Student: The target is the plasmid stabilization system protein from Planctomycetota, and the binder is an antibody Fv, with each chain numbered sequentially from its first residue.
Target sequence: MKIHIKKSARKELMKLPDNILIKTFKTILSLSDNPYPGGFDKVEGKDNQLRLWIDKNYRILYGINSNKDRLDIVAIRHKSEKIYK
Starting heavy and light chains: VH: EVQLLESGGGLVQPGGSLRLSCAASGFTFMAYQMTWVRQAPGKGLEWVSSISLFGETTYYADSVKGRFTISRDNSKNTLYLQMNSLRAEDTAVYYCAKGTGVGAKSRIFGLWGRGTLVTVSS VL: DIQMTQSPSSLSASVGDRVTITCRASQSISSYLNWYQQKPGKAPKLLIYAASTLQSGVPSRFSGSGSGTDFTLTISSLQPEDFATYYCQQSGSSPPTFGQGTKLEIK

The two are predicted to dock like this:
């Protein structure tokens, strides 16, 4: 799958601790191969939005386009942050 | 295994063009700023160009501005350097290098390729 | 741009010697100074970063010191494999800049 990282998500990536940043990119690559790994969840009230834990403290929000050929990375948030902004 | 491998060097006439590639393996390529550093025969190291994680920002030495274009393809784990309007003083071994982290860490070069030789001569 | 000046340009030494190479920045770079080793025909290898932090896998005979504008690389007891060219490089501001190099030769 093609990977598209939303501009706001790129900004969030650049604020992550280095070890979390590396784990997040590894997760993005894994999701581009299989977007439905163990532990994924659907975001209530948001069509085509999925979430997955990166570490015990961070979540990734992502989606798949209608053609199922592009992975959209929407946000990367600490567990204490609002996930739906 | 973790490595960088440059290719595309060769002999070219002044005013010519050449495209270098750097293939990355064994690490998460898209997580790192990438850099080209060159070394003229018998001379020291000179930074040439760097590119941010997503390719949104590019940086060039004054000596190559307007002639060289750095790019990356994160889907292919490959860094590129398009070199146009080549001059004799561009003759060098070109290394690709991986930075670590952001800010000043992006300018600490912990992993280097073996280099590829570019010779600009009539 | 921050100019980096190494001294000496070359030196000859014997196995077992203590060797010191200096690097001076044209303006303060705090501790954002890195050292590289390069053998003929090979890529540079990172030895020390942040002025004094040893890269993983680098022998403890290598050490770095300094802050601000003046920095030193020390090899406490020179080994045969240490004959190489050494470069300092500042990473504190863009563009990153290298010293001219110090060629260390066997006496």
């Amino acid at each position: 799958m093609k990977i598209h990282i939303k501009k706001s998500a790129r900004k969030e990536l650049m604020k992550l601790p280095d070890n979390i940043l590396i784990k997040t990119f590894k997760t993005i690559l894994s999701l581009s191969d299989n977007p439905y790994p163990g532990g994924f969840d659907k975001v209530e009230g948001k069509d085509n939005q999925l979430r997955l834990w990166i570490d015990k403290n961070y979540r990734i929000l992502y989606g798949i386009n209608s053609n199922k050929d592009r992975l959209d990375i929407v946000a990367i948030r600490h567990k204490s942050e609002k996930i739906y902004k | 295994e973790v490595q960088l491998l440059e290719s595309g060097g060769g002999l070219v006439q002044p005013g010519g063009s050449l495209r270098l590639s750097c293939a990355a393996s064994g690490f998460t390529f898209m997580a790192y700023q990438m850099t080209w550093v060159r070394q003229a025969p018998g001379k020291g190291l000179e930074w040439v160009s760097s590119i941010s994680l997503f390719g949104e920002t590019t940086y060039y030495a004054d000596s190559v501005k307007g002639r060289f274009t750095i790019s990356r393809d994160n889907s292919k784990n490959t860094l590129y350097l398009q070199m146009n309007s080549l001059r004799a003083e561009d003759t060098a071994v070109y290394y690709c290098a991986k930075g670590t982290g952001v800010g000043a860490k992006s300018r600490i070069f912990g992993l280097w390729g073996r280099g590829t030789l570019v010779t600009v001569s009539s | 741009d921050i100019q980096m000046t190494q001294s000496p340009s070359s030196l000859s030494a014997s196995v077992g010697d203590r060797v010191t190479i200096t690097c001076r920045a044209s303006q303060s770079i705090s501790s954002y100074l890195n050292w590289y080793q390069q053998k003929p025909g090979k890529a540079p290898k990172l030895l020390i970063y942040a002025a004094s932090t040893l890269q993983s896998g680098v022998p403890s005979r290598f050490s770095g010191s300094g802050s601000g504008t003046d920095f030193t690389l020390t090899i406490s007891s020179l080994q045969p494999e240490d004959f190489a060219t050494y470069y300092c490089q500042q990473s504190g501001s863009s563009p990153p800049t290298f010293g001219q190099g110090t060629k260390l030769e066997i006496k």
Every gain, loss or tie we discuss is a computed estimate, as are the structures; none of it has been measured.

Student: The first round makes two swaps in the heavy chain: F54L in CDR-H2 and K105R in CDR-H3. Do they strengthen or weaken the predicted complex with the target?

Tutor: They weaken it, by a plain margin in the predictions, so the starting antibody remains the working design. The contacts can't tell us why. Neither the starting antibody nor this variant settles into a pose we can trust, so there is no reliable before and after at either position. Both swaps are conservative: leucine keeps F54 greasy but loses the aromatic ring, and arginine keeps the positive charge of K105. With the two made together, neither can be blamed alone.

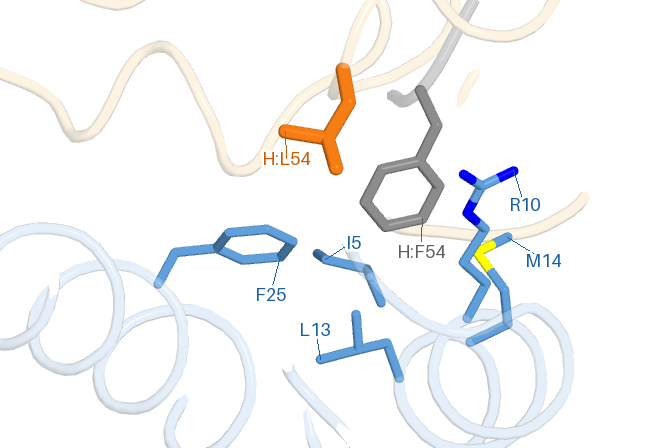
Heavy F54L, with the old side chain in gray, the new one in orange and the target's I5, R10, L13, M14 and F25 in blue. Here and below, any dashes link polar atoms that lie close in one sampled model; the description keeps to bonds found in a majority of the models.

Student: Next come heavy E56D in CDR-H2 and heavy V102K in CDR-H3. What do they do to the strength of the complex?

Tutor: Together they strengthen it greatly, as predicted, and both are carried into the working design. The model now has an interface it can describe. Heavy D56 forms a salt bridge with the target's R10. Heavy K102 forms one with the target's D18, hydrogen-bonds to the backbone of the target's M14 and L16, and lies against the side chains of M14 and L21. A likely reason is charge: valine could offer the target's D18 nothing, while lysine can pair with it. Glutamate was already negative, so the gain at 56 is harder to explain, and this round doesn't separate the two swaps.

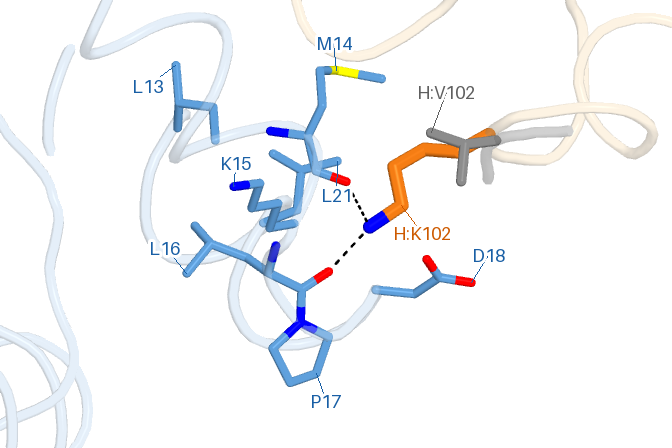
Heavy V102K beside the target's L13, M14, K15, L16, P17, D18 and L21.

Student: Now a single swap further along CDR-H3, heavy A104K. Estimate whether it improves, impairs or maintains binding.

Tutor: It likely maintains binding; the prediction is about level with the working design, which stays unchanged. Heavy A104 has no lasting contact with the target, and neither does the lysine that replaces it. A positive charge seems to help only where it has a partner to meet, and here it finds none.

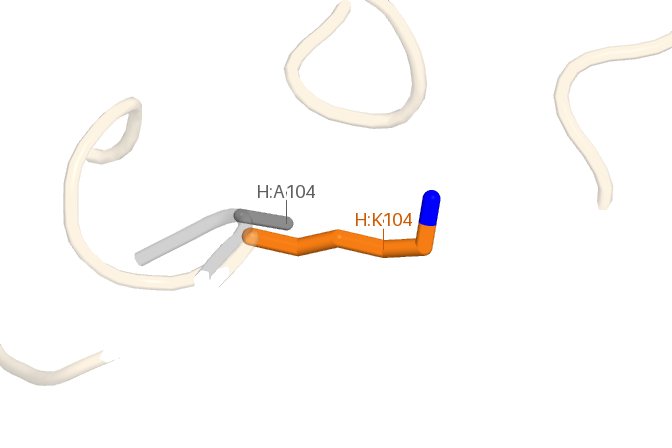
Heavy A104K, where no target residue is close enough to be drawn.

Student: The next round pairs heavy T28I in CDR-H1 with heavy I108V in CDR-H3. Explain how they change binding to the target.

Tutor: They boost it, in the predictions, by a plain step, and both swaps join the working design. Heavy T28 rested against the target's F25 alone. Heavy I28 touches F25, K26 and L29, and its neighbour heavy M30 gains a contact with the target's I3. Isoleucine is larger and greasier than threonine, which probably suits this largely hydrophobic patch. Heavy position 108 has no steady contact before or after, so the visible change is all in CDR-H1, though only a single swap could confirm the credit.

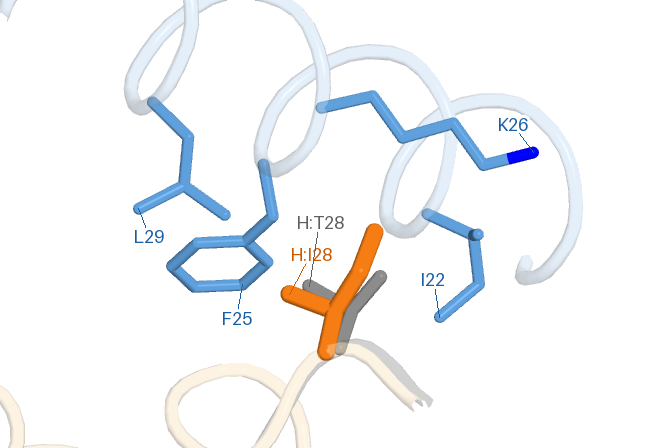
Heavy T28I beside the target's I22, F25, K26 and L29.

Student: What about heavy Q33I in CDR-H1 together with heavy K102V in CDR-H3? Verdict?

Tutor: Detrimental, and by a large predicted margin, so the working design keeps Q33 and K102. Heavy K102 loses its salt bridge with the target's D18, its hydrogen bonds to the backbone of M14 and L16, and its packing on M14 and L21. The valine only grazes D18 and L21. The damage spreads: heavy M30 lets go of the target's I3, heavy F54 of M14, and heavy D56 of R10. Valine is short and uncharged, so it plausibly can't replace what lysine was doing. Heavy position 33 has no steady contact either way, but its share of the loss remains unknown.

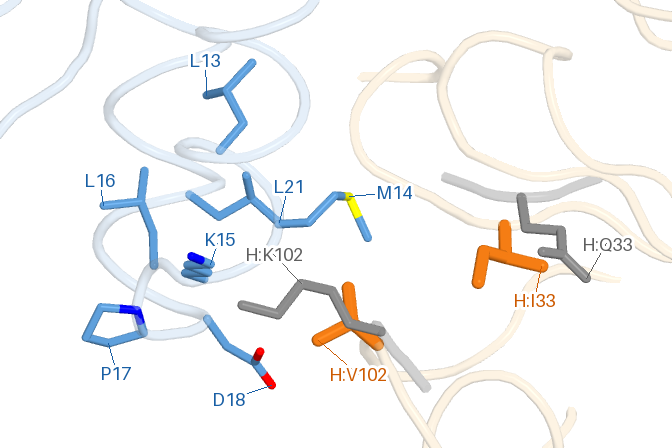
Heavy K102V and Q33I, with the target's L13, M14, K15, L16, P17, D18 and L21.

Student: Suppose we go bigger, with tryptophan at two places: heavy A31W in CDR-H1 and heavy F54W in CDR-H2. Do these strengthen or weaken the complex?

Tutor: They weaken it severely, according to the predictions, and the working design is unchanged. There, heavy A31 sits against the target's F25, and heavy F54 is buried among I5, R10, L13, M14 and F25. With both tryptophans in place, the model no longer finds a dependable pose. Tryptophan is aromatic and greasy like phenylalanine, so bulk is the more likely problem, but the pair doesn't show which position suffers more.

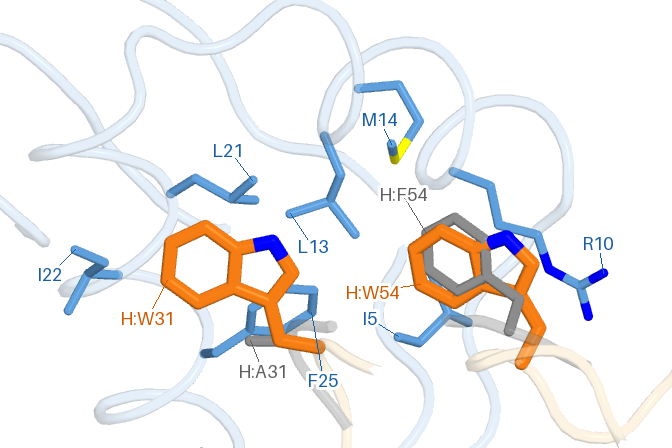
Heavy F54W and A31W, with the target's I5, R10, L13, M14, L21, I22 and F25.

Student: Back to heavy position 28, this time alone: I28T, which restores the original threonine. What does that do to the strength of the complex?

Tutor: It weakens it, by a plain predicted margin, so isoleucine stays. Heavy I28 touches the target's F25, K26 and L29; threonine keeps only F25. Because nothing else changes, this round isolates the position and supports isoleucine's part in the earlier gain. The smaller, more polar side chain probably covers less of the greasy surface.

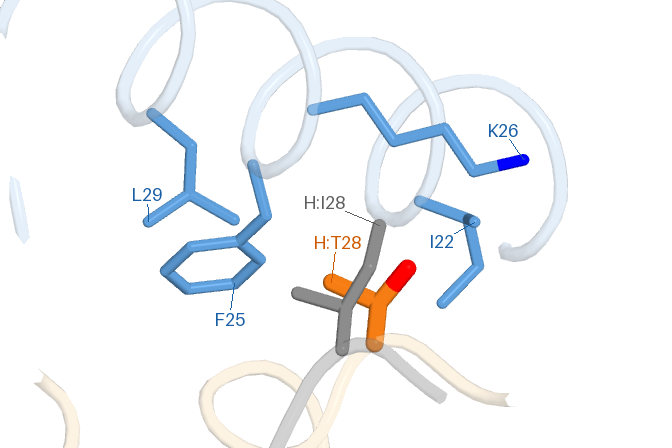
Heavy I28T beside the target's I22, F25, K26 and L29.

Student: And asparagine at the same place, heavy I28N? Estimate whether it improves, impairs or maintains binding.

Tutor: It likely impairs binding, and badly; the working design keeps I28. The contacts with the target's F25, K26 and L29 can't be traced any more, because the predicted pose itself becomes unreliable. Asparagine is more polar than threonine, and a strongly polar group is probably a poor match for F25 and L29.

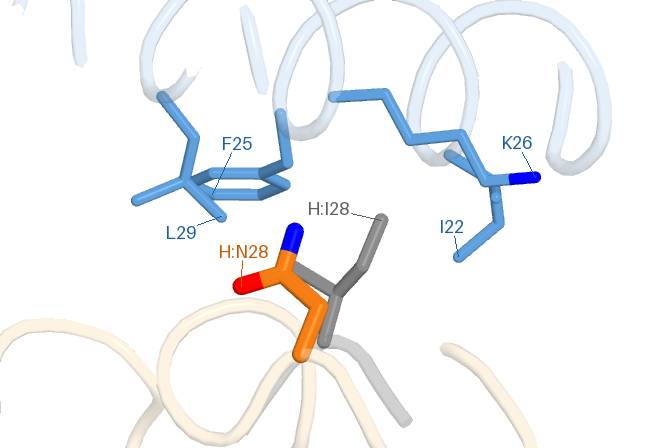
Heavy I28N beside the target's I22, F25, K26 and L29.

Student: Proline is at least nonpolar. Explain how heavy I28P changes binding to the target.

Tutor: It erodes predicted binding, plainly though less drastically than asparagine, and I28 stays. Of the three target residues that isoleucine touches, proline holds on to K26 and gives up F25 and L29. So being nonpolar isn't enough here; the side chain probably also needs isoleucine's size and reach.

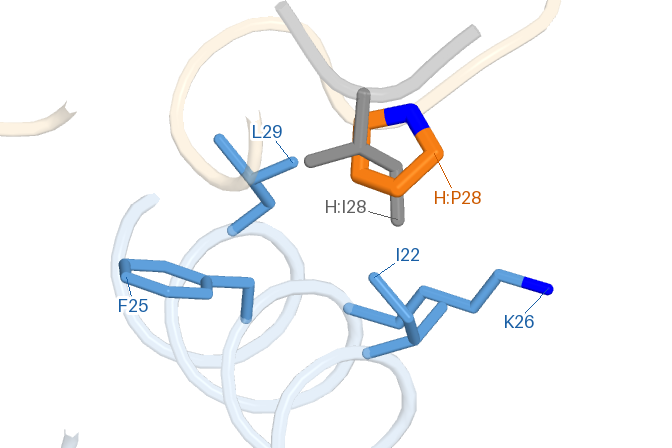
Heavy I28P beside the target's I22, F25, K26 and L29.

Student: The following round combines heavy M30F in CDR-H1 with heavy K102V in CDR-H3. Verdict on the pair?

Tutor: Detrimental, with a large predicted loss, and neither swap is kept. In the working design, heavy M30 packs against the target's I3, F25 and L29, while heavy K102 holds D18 by charge, bonds to the backbone of M14 and L16, and covers M14 and L21. With both replaced, no trustworthy pose remains. Losing the lysine's charge is a likely contributor, since valine also did badly there in other company. Whether phenylalanine at 30 adds to the harm can't be told from this pair.

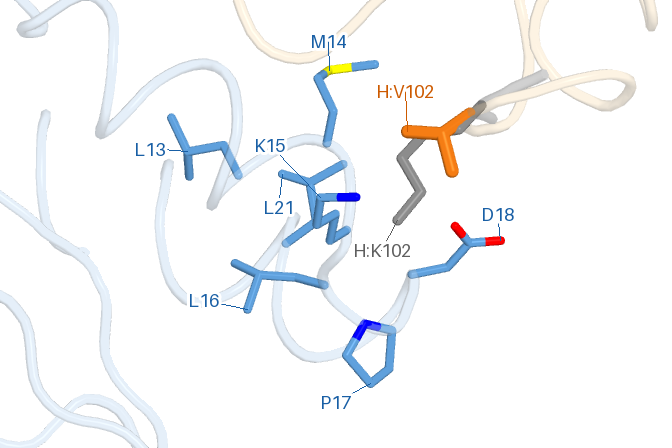
Heavy K102V beside the target's L13, M14, K15, L16, P17, D18 and L21.

Student: Then let's test heavy K102 by itself, with a longer greasy residue: K102L. Does it strengthen or weaken the complex?

Tutor: It weakens it, by a plain predicted margin, so lysine stays. This is an informative single swap. Leucine still packs on the target's M14 and L21, as lysine did, but the salt bridge with D18 and the hydrogen bonds to the backbone of M14 and L16 are gone. The greasy contact survives and the design still loses ground, which suggests that lysine's polar, charged end matters as well.

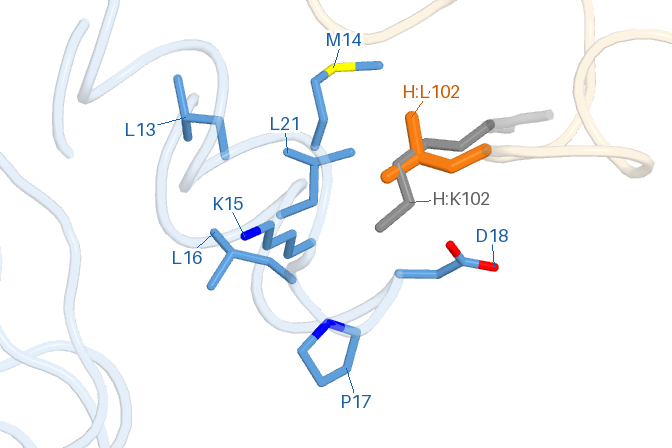
Heavy K102L beside the target's L13, M14, K15, L16, P17, D18 and L21.

Student: What do heavy F54H in CDR-H2 and heavy K102Q in CDR-H3 do to the strength of the complex?

Tutor: Together they weaken it heavily in the predictions, and the working design stands. Heavy F54 loses its place among the target's I5, R10, L13, M14 and F25, heavy K102 loses its grip on D18, M14, L16 and L21, and no confident arrangement replaces them. Histidine is more polar than phenylalanine, and glutamine can hydrogen-bond but has no charge to offer D18. Either could hurt, and the pair doesn't divide the blame.

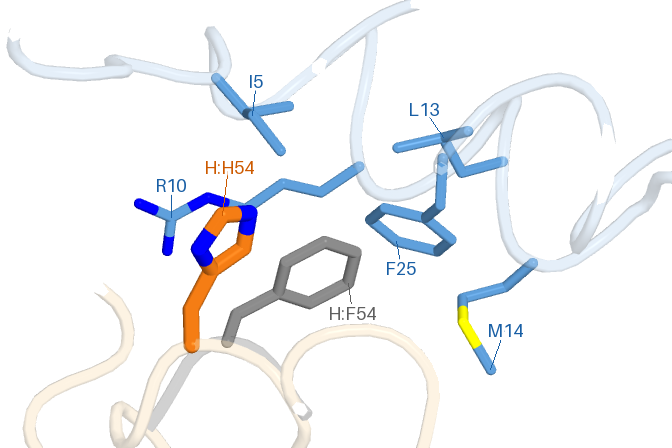
Heavy F54H laid onto the earlier design's pose, with the target's I5, R10, L13, M14 and F25.

Student: Arginine would keep the positive charge. Estimate whether heavy K102R improves, impairs or maintains binding.

Tutor: It likely impairs binding, by a plain margin, so K102 remains. The contacts at 102 itself don't explain this: arginine keeps the salt bridge with the target's D18, the hydrogen bonds to the backbone of M14 and L16, and the packing on M14 and L21. The losses are around it. Heavy M30 leaves the target's I3, heavy Y32 leaves I22, and heavy K105 gives up its own salt bridge with D18. Perhaps the bulkier arginine disturbs its surroundings.

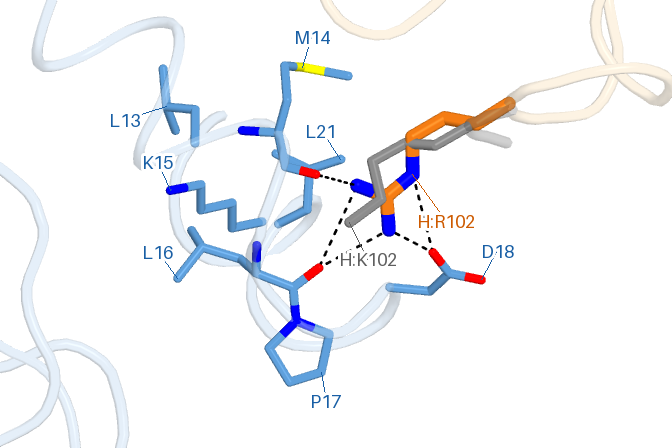
Heavy K102R beside the target's L13, M14, K15, L16, P17, D18 and L21.

Student: Two swaps in CDR-H2 now, heavy F54L and heavy D56E. Explain how they change binding to the target.

Tutor: They erode it, and the predicted loss is large, so F54 and D56 stay. Leucine at 54 keeps the target's I5, R10 and F25 but drops L13 and M14. Glutamate at 56 has the same charge as aspartate, yet it hardly reaches the target's R10, and the salt bridge is lost. Heavy M30 also loses I3. The one-carbon difference in length may matter at 56, but F54L came along, so the cost of each is unresolved.

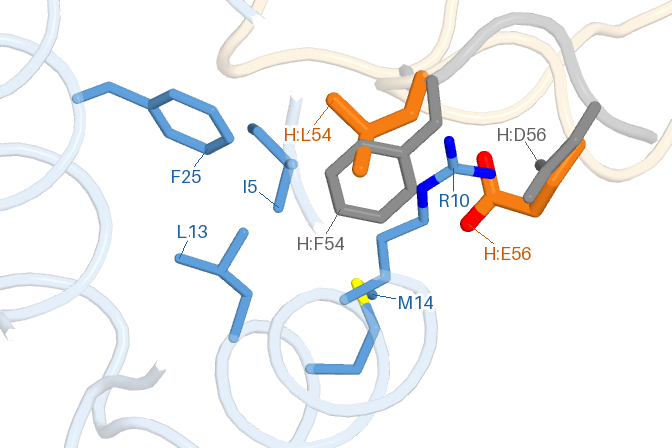
Heavy F54L and D56E, with the target's I5, R10, L13, M14 and F25.

Student: Next, heavy A31L in CDR-H1 with heavy F54D in CDR-H2. Verdict?

Tutor: Detrimental, again by a large predicted margin, and the working design is unchanged. Heavy A31 gives up its contact with the target's F25, and heavy F54 its broad contact with I5, R10, L13, M14 and F25; the variant has no pose worth reading in detail. A charged aspartate is probably a poor fit among so many greasy residues, even with R10 nearby. What leucine does at 31 stays hidden behind that.

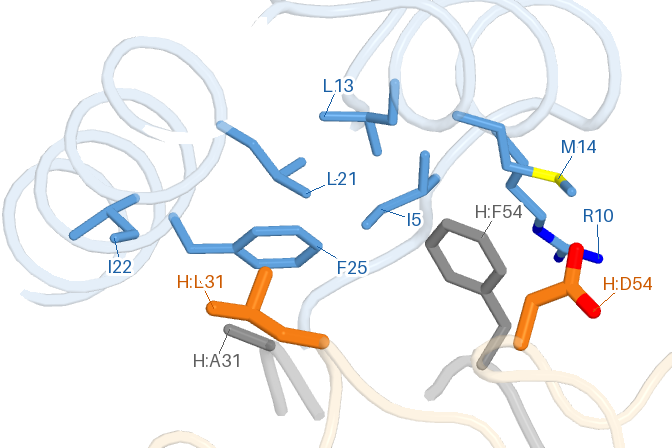
Heavy F54D and A31L, with the target's I5, R10, L13, M14, L21, I22 and F25.

Student: A small change at the start of CDR-H3: heavy G99A. Does it strengthen or weaken the complex?

Tutor: It does neither, as far as the predictions can tell, and the working design keeps G99. Neither glycine nor alanine touches the target steadily here, so a single added methyl group probably has little to act on.

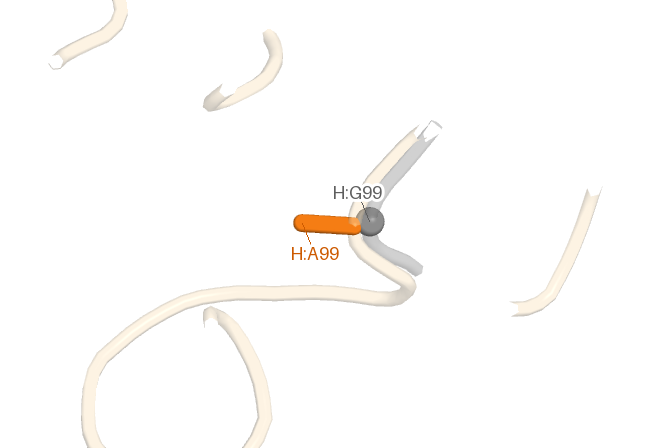
Heavy G99A, where no target residue is close enough to be drawn.

Student: Heavy position 33 in CDR-H1 returns, now alone, as Q33D. What does it do to the strength of the complex?

Tutor: It strengthens it, by a plain predicted step, and D33 enters the working design. The contacts don't explain the gain: neither glutamine nor aspartate has a steady contact with the target. The new negative charge might act at a distance on a target rich in lysine and arginine, but that is only a guess.

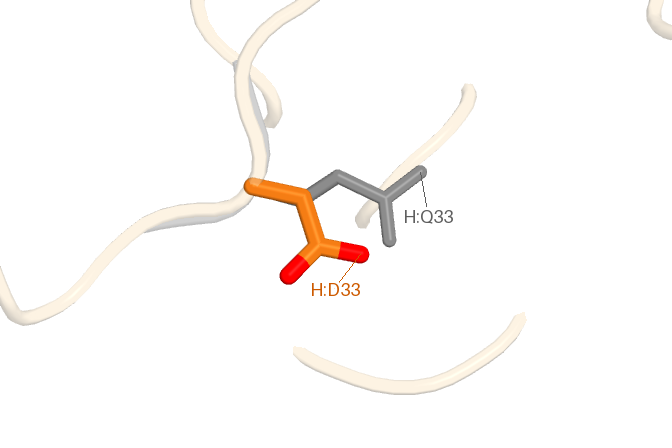
Heavy Q33D, where no target residue is close enough to be drawn.

Student: If negative charge helps, consider heavy S52D in CDR-H2, made together with light T53S in CDR-L2. Estimate whether they improve, impair or maintain binding.

Tutor: They likely maintain it; the pair comes out about level with the working design, and neither is adopted. None of the four residues, old or new, has a steady contact with the target. The result also cautions against a simple rule that any added negative charge helps.

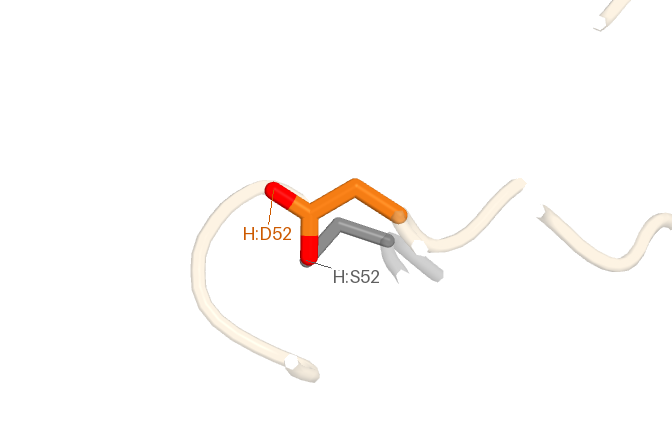
Heavy S52D, where no target residue is close enough to be drawn.

Student: So which design finishes best, and what does it carry?

Tutor: The best is the working design as it stood after Q33D. It differs from the starting antibody by heavy T28I, Q33D, E56D, V102K and I108V, and is predicted to be far better, with moderate confidence in its interface.
Final heavy and light chains: VH: EVQLLESGGGLVQPGGSLRLSCAASGFIFMAYDMTWVRQAPGKGLEWVSSISLFGDTTYYADSVKGRFTISRDNSKNTLYLQMNSLRAEDTAVYYCAKGTGKGAKSRVFGLWGRGTLVTVSS VL: DIQMTQSPSSLSASVGDRVTITCRASQSISSYLNWYQQKPGKAPKLLIYAASTLQSGVPSRFSGSGSGTDFTLTISSLQPEDFATYYCQQSGSSPPTFGQGTKLEIK

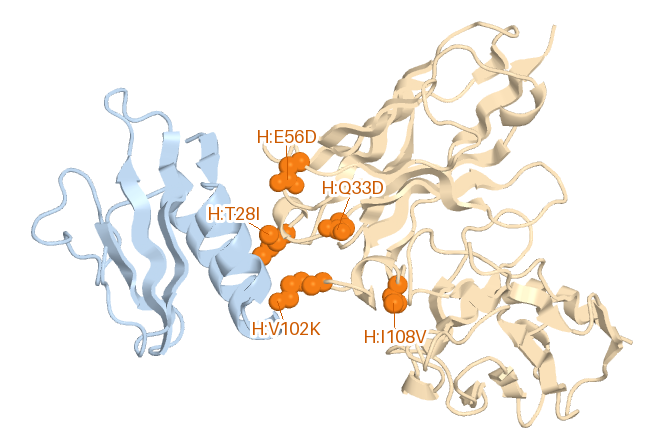
The whole final complex, target in pale blue and binder in pale orange, with the side chains that differ from the start as orange spheres.

Student: What does this target want from a binder?

Tutor: The predictions favor a heavy chain that covers a greasy helical surface and pairs with the charges at its edges; the light chain adds no steady contact. At heavy 102 they favor lysine, which meets the target's D18 and also covers M14 and L21. Leucine and arginine each do worse alone, and valine and glutamine fail in company. At heavy 28 they favor isoleucine over threonine, proline and, above all, asparagine.

At heavy 54, phenylalanine fills a pocket-like cluster of I5, R10, L13 and M14. Leucine, tryptophan, histidine and aspartate all appear in losing pairs, so keeping it is sensible but not proven by a single swap. The same doubt covers aspartate at heavy 56, which pairs with the target's R10, as well as the small alanine at 31 and methionine at 30. Aspartate at heavy 33 is favored for reasons the contacts don't show.

What to avoid is polar side chains against the greasy patch, oversized ones where the fit is already close, and the loss of lysine's charge opposite D18. Changes at heavy 99 and 104, away from the target, are predicted to matter little.